Student: The target is Immunity protein 51 of a bacterial polymorphic toxin system: MNLIKLIKYFRSGGTFENFCLSQSINMDSEVVEIYMTKPFGINNELGFFEIEKTEAKIEYYFNGKMYFNLFDFFYFLDAIEEANIGISLTDEKLAQVLFDYAINDA

The starting minibinder is: MRRRRKPVRLPPDLARLVEERMPGPGSREKRYVQGLKALILALKEKLDAAEAAARRDERRAAILREELDIVRRYLEQVRDARISKAFARAQ

Where do they meet?

Tutor: Binder helix 2 lies against the target's acidic E30, E33 and D72 and hydrophobic I51, I58 and F68. All structures and effects here come from computational prediction, not measurement.

Student: Does predicted binding go down with R2K/S27M?

Tutor: No, it stays about level, so the start is kept. Both replacements sit in loops. Position 2 loses its salt bridge to target D78, while methionine trades a hydrogen bond to target D105 for packing against N104 and D105.

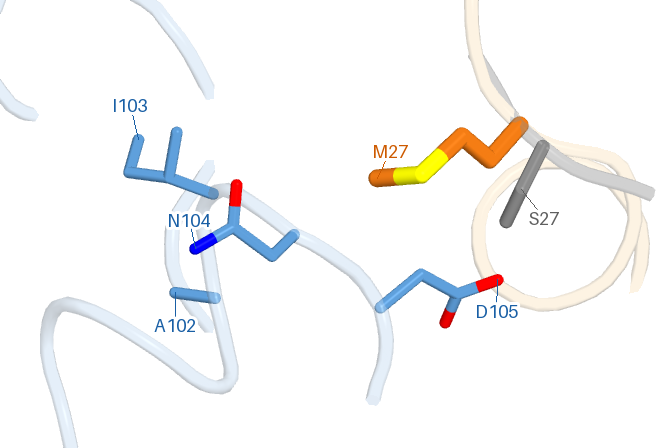
S27M near target A102 to D105, with the old side chain gray, the new orange and target residues blue. Here and below, any dashes link polar atoms that lie close in one sampled model; the text goes by what most predictions agree on, which may be fewer bonds.

Student: Is A49D/E66R affinity-enhancing, affinity-reducing or affinity-neutral?

Tutor: About neutral, as predicted, and it is not kept. These positions in helices 2 and 3 make no lasting target contact before or after.

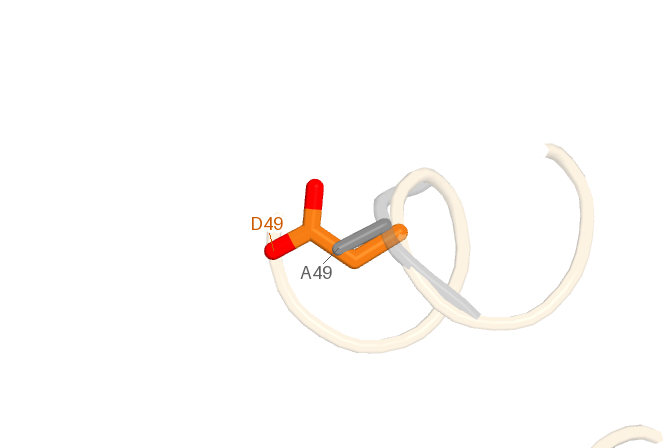
A49D, with no target residue close enough to draw.

Student: How would R28P/Q77N change the interaction?

Tutor: It is predicted to strengthen it, making this the best design so far. Neither helical position contacts the target steadily, but binder R5 gains a salt bridge to target D78, and binder E29 a hydrogen bond to target Y101. The effect seems indirect, and either replacement could be responsible.

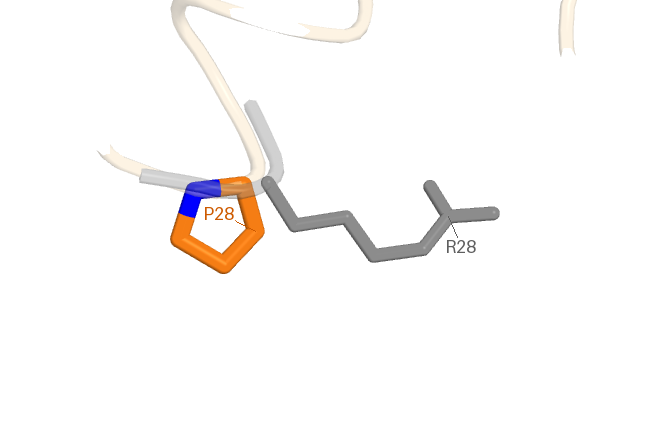
R28P, with no target residue within drawing range.

Student: Does binding drop after R2H/K30D?

Tutor: Yes, predicted binding drops sharply, and the pose shifts. Binder K30, in helix 2, packs against target I58 and F68 and hydrogen-bonds to N69 and the L70 backbone. Aspartate loses all this and sits near target D105, probably repelling it. Histidine also gives up the salt bridge that R2 now makes with target E82.

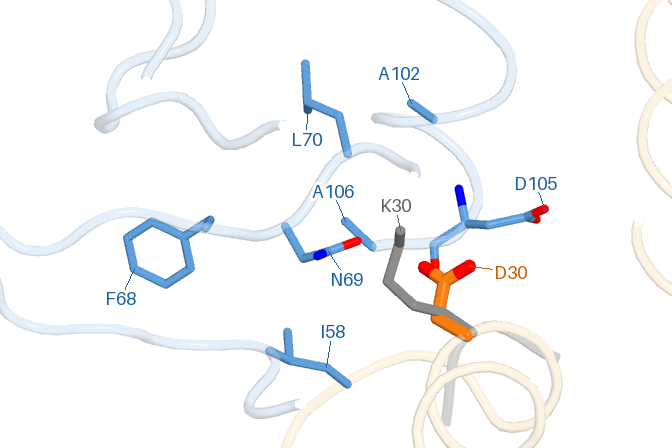
K30D amid target I58, F68, N69, L70 and D105.

Student: How do you categorise R5K/Q34R?

Tutor: Strongly affinity-reducing in the prediction. Binder R5 pairs with target D78, while Q34, in helix 2, touches target I58 and hydrogen-bonds to E33 and the A56 backbone. Arginine may be too long there, but the variant has no reliable pose to inspect.

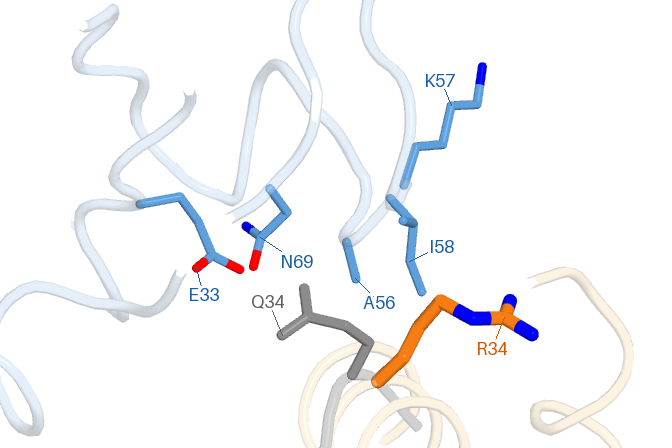
Q34R beside target E33, A56 and I58.

Student: What would E29M/K30I do to the interaction?

Tutor: It would be expected to weaken it. Methionine loses the hydrogen bond to target Y101 and only grazes D105. Isoleucine still touches target I58, but its side chain cannot supply lysine's hydrogen bonds. Either polar loss could matter.

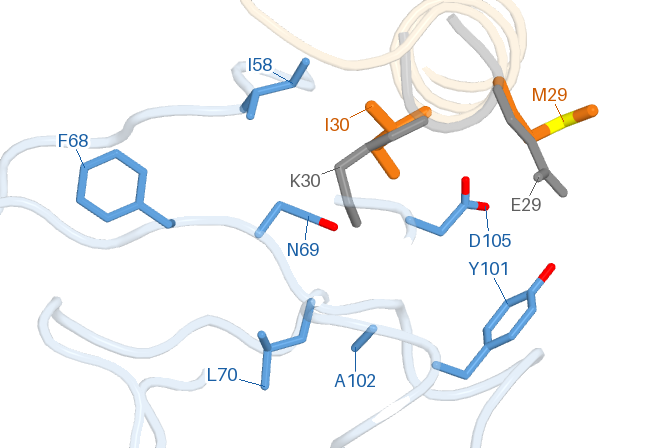
K30I and E29M near target I58, N69, Y101 and D105.

Student: Does E29R/Q34R lower binding?

Tutor: Yes, predicted binding falls steeply, with no dependable placement for the binder. The original residues hydrogen-bond to target Y101, E33 and A56. Q34R has now featured in two such collapses, which makes it suspect.

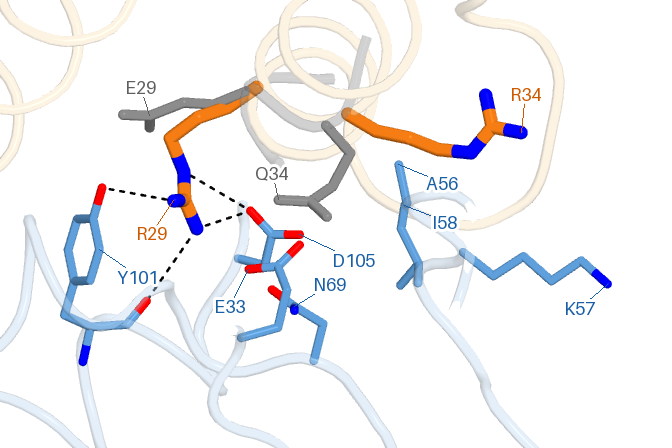
Q34R and E29R with target E33, A56, I58 and Y101.

Student: Which category fits K30E/L41F?

Tutor: Strongly affinity-reducing, as modelled, and no convincing complex forms. Glutamate reverses binder K30's charge, as aspartate does. Phenylalanine may also crowd the spot where L41, in helix 2, rests against target I51 and E52.

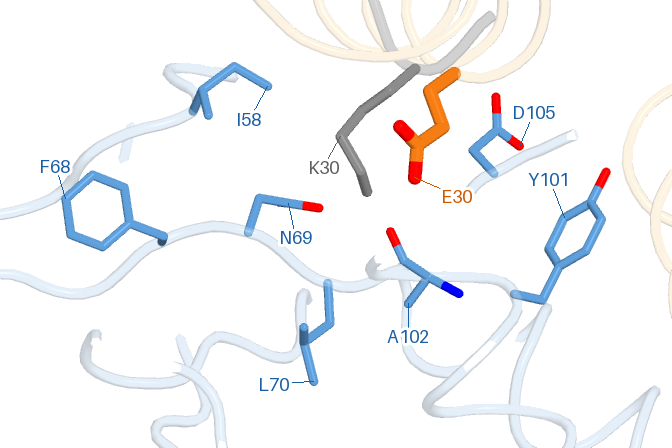
K30E among target I58, F68, N69, L70 and D105.

Student: How would R5K/L41M affect the interaction?

Tutor: It is predicted to weaken it. Yet lysine keeps the salt bridge to target D78, and methionine still lies against target I51 and E52, so the contacts don't explain the loss.

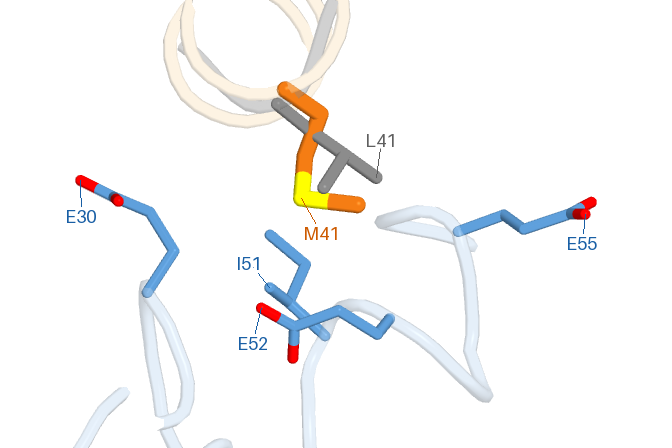
L41M beside target E30, I51, E52 and E55.

Student: Does binding go down with K30M/Q34L?

Tutor: Yes, computed binding goes down. Both new side chains touch target I58, but the hydrogen bonds to target N69, L70, E33 and A56 disappear. A backbone hydrogen bond to target D105 and new salt bridges from binder helix 3 apparently fail to compensate.

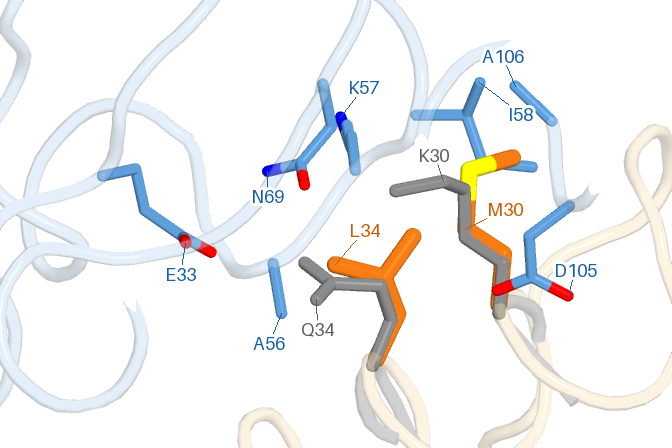
K30M and Q34L near target E33, A56, I58, N69 and D105.

Student: How would you classify E29Q/K37R?

Tutor: Strongly affinity-reducing by prediction, with no trustworthy pose. Binder E29 bonds to target Y101, while K37, in helix 2, lies against target I51 and bridges E33 and D72. Arginine keeps the charge, so its broader tip may fit poorly, though E29Q could contribute.

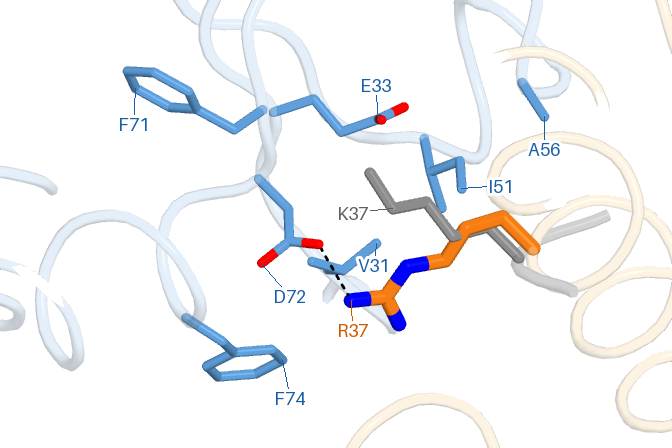
K37R among target V31, E33, I51 and D72.

Student: How would R2K/E29R alter the interaction?

Tutor: It would weaken it, the prediction says. Lysine loses R2's contacts with target E81, E82 and I85, while R29 still hydrogen-bonds to target Y101. Since E29R and R5K can each appear in a docked variant, Q34R looks the likelier cause of the collapses they share with it.

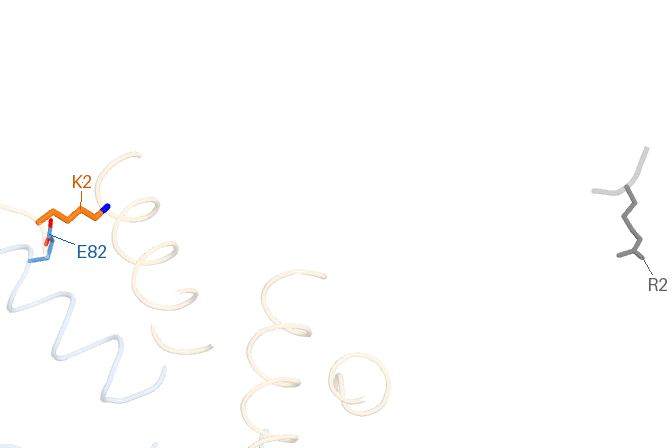
R2K near target E82, with the old binder laid onto the new pose.

Student: Does binding fall after R5H/A53G?

Tutor: No, predicted binding rises greatly, and this becomes the best design so far. Histidine drops the salt bridge to target D78, and neither loop position now holds the target. However, R72 and R79 in binder helix 3 gain salt bridges to target E30 and D72. Perhaps the loop changes let that helix settle, but their roles cannot be separated.

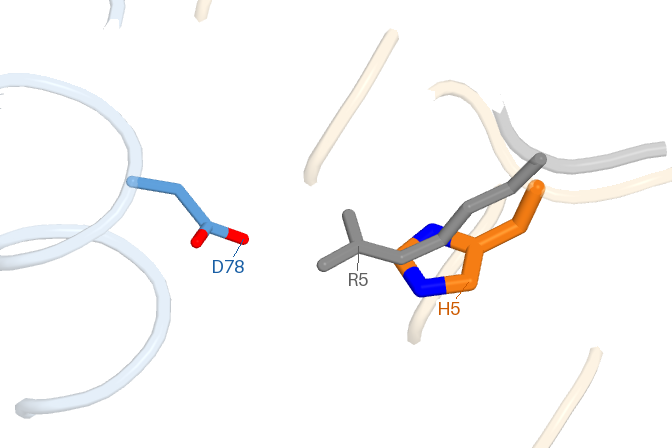
R5H near target D78.

Student: Which category does M1S/K44R fall into?

Tutor: Roughly affinity-neutral in the model, so it is not kept. Position 1 only brushes the target either way. In helix 2, K44 touches target E30, and arginine adds salt bridges to E30 and E52. Binder R2 loses its bridge to target E82, possibly offsetting them.

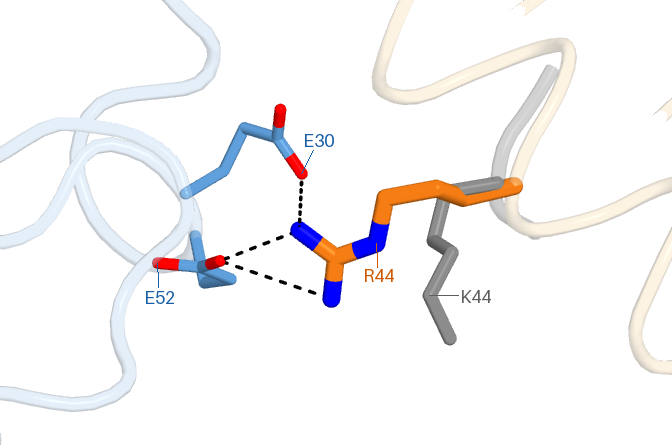
K44R beside target E30 and E52.

Student: What would K37L/F87D do?

Tutor: It is expected to weaken the interaction greatly, leaving no credible pose. Leucine cannot bridge target E33 and D72. Binder F87, in helix 3, fills a largely hydrophobic patch including target A79, A83, I87, L89 and L94, where burying aspartate should be costly. Either change might suffice.

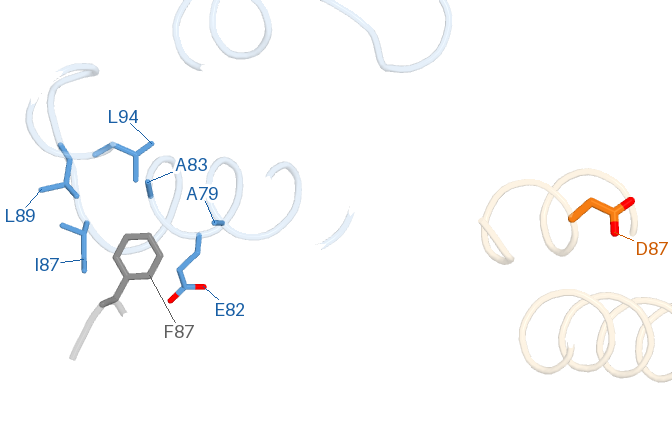
F87D laid onto the earlier design's pose, near target A79, A83, I87, L89 and L94.

Student: Does R4K/R79L reduce binding?

Tutor: No, predicted binding stays about level, and the variant is set aside. Loop position 4 loses its salt bridge to target E82, and position 79 its bridge to target D72. Leucine still packs against target F74 and Y75, which may be enough.

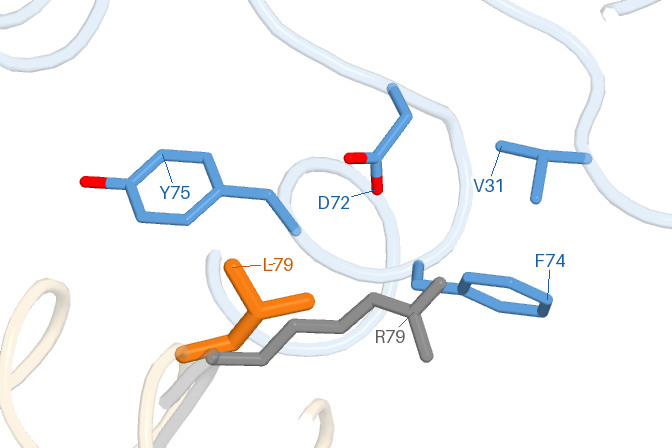
R79L beside target V31, D72, F74 and Y75.

Student: How do you categorise K44Y/R79W?

Tutor: Strongly affinity-reducing, as computed, with the binder's placement uncertain. Bulky rings replace flexible, positive side chains next to target E30 and D72. Since R79L suggests the charge at 79 is dispensable, crowding or the change at 44 seems a likelier cause.

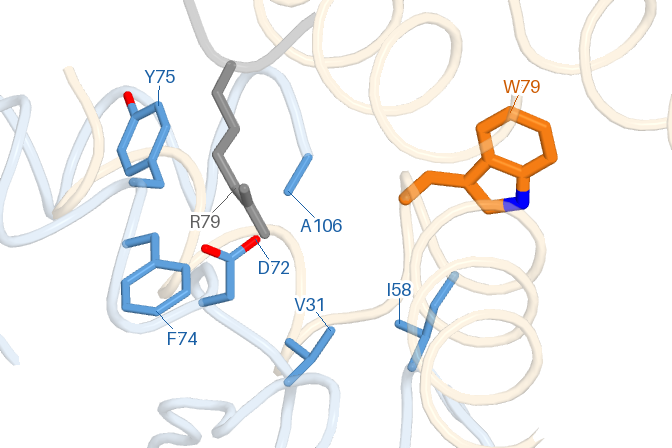
R79W laid onto the earlier design's pose, near target D72, F74 and Y75.

Student: How would R2Y/K37H change the interaction?

Tutor: It likely wouldn't change predicted binding much, and it is not kept. Tyrosine touches target E82 without a salt bridge. Histidine retains lysine's packing against target V31, E33, I51 and D72, with a hydrogen bond to E33 replacing the salt bridges. Fit and polarity may count for more than charge here.

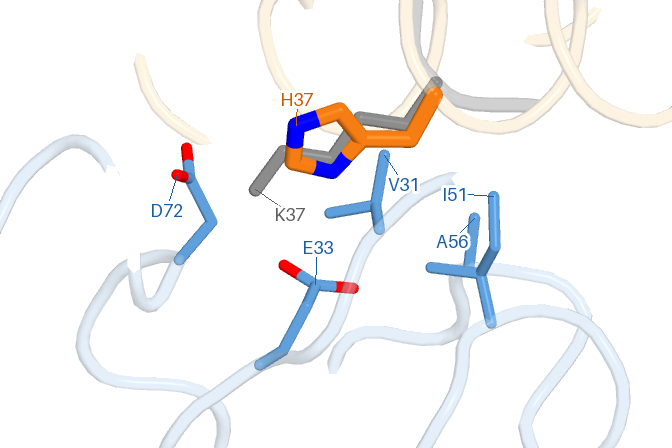
K37H among target V31, E33, I51 and D72.

Student: Which design is best overall?

Tutor: The one carrying R5H/R28P/A53G/Q77N, which has a confidently modelled interface and is predicted to bind far better than the start: MRRRHKPVRLPPDLARLVEERMPGPGSPEKRYVQGLKALILALKEKLDAAEAGARRDERRAAILREELDIVRRYLENVRDARISKAFARAQ

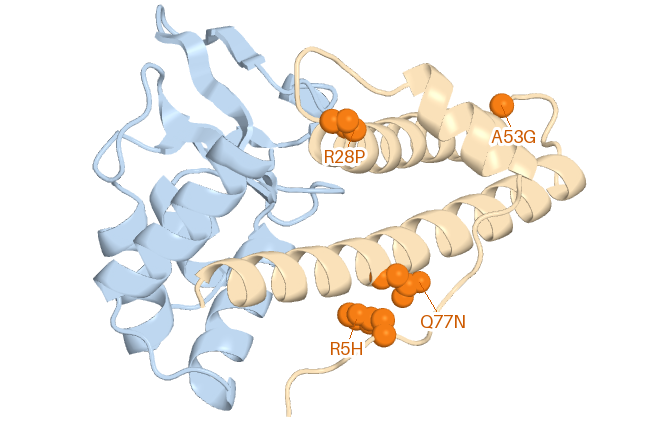
The final complex, with the target pale blue, the binder pale orange and side chains that differ from the start as orange spheres.

Student: What does this target want from a binder?

Tutor: The predictions favor two helices sharing the interface. On binder helix 2, they favor lysine at 30 bonding to target N69 and L70, glutamine at 34 bonding to target E33 and A56, and lysine or histidine at 37 beside target E33 and D72. Binder E29 reaches target Y101, and binder L41 covers target I51.

On helix 3, they favor a hydrophobic side chain like F87 for the patch around target L89 and L94, and arginine or leucine at 79 against target F74 and Y75.

They disfavor variants with acidic or hydrophobic residues at binder position 30, arginine or leucine at 34 or 37, aspartate at 87, or large rings at 44 and 79, although paired replacements leave individual blame uncertain. Extra salt bridges at the rim need not help, and positions outside the interface deserve attention: none of the retained replacements makes steady contact with the target.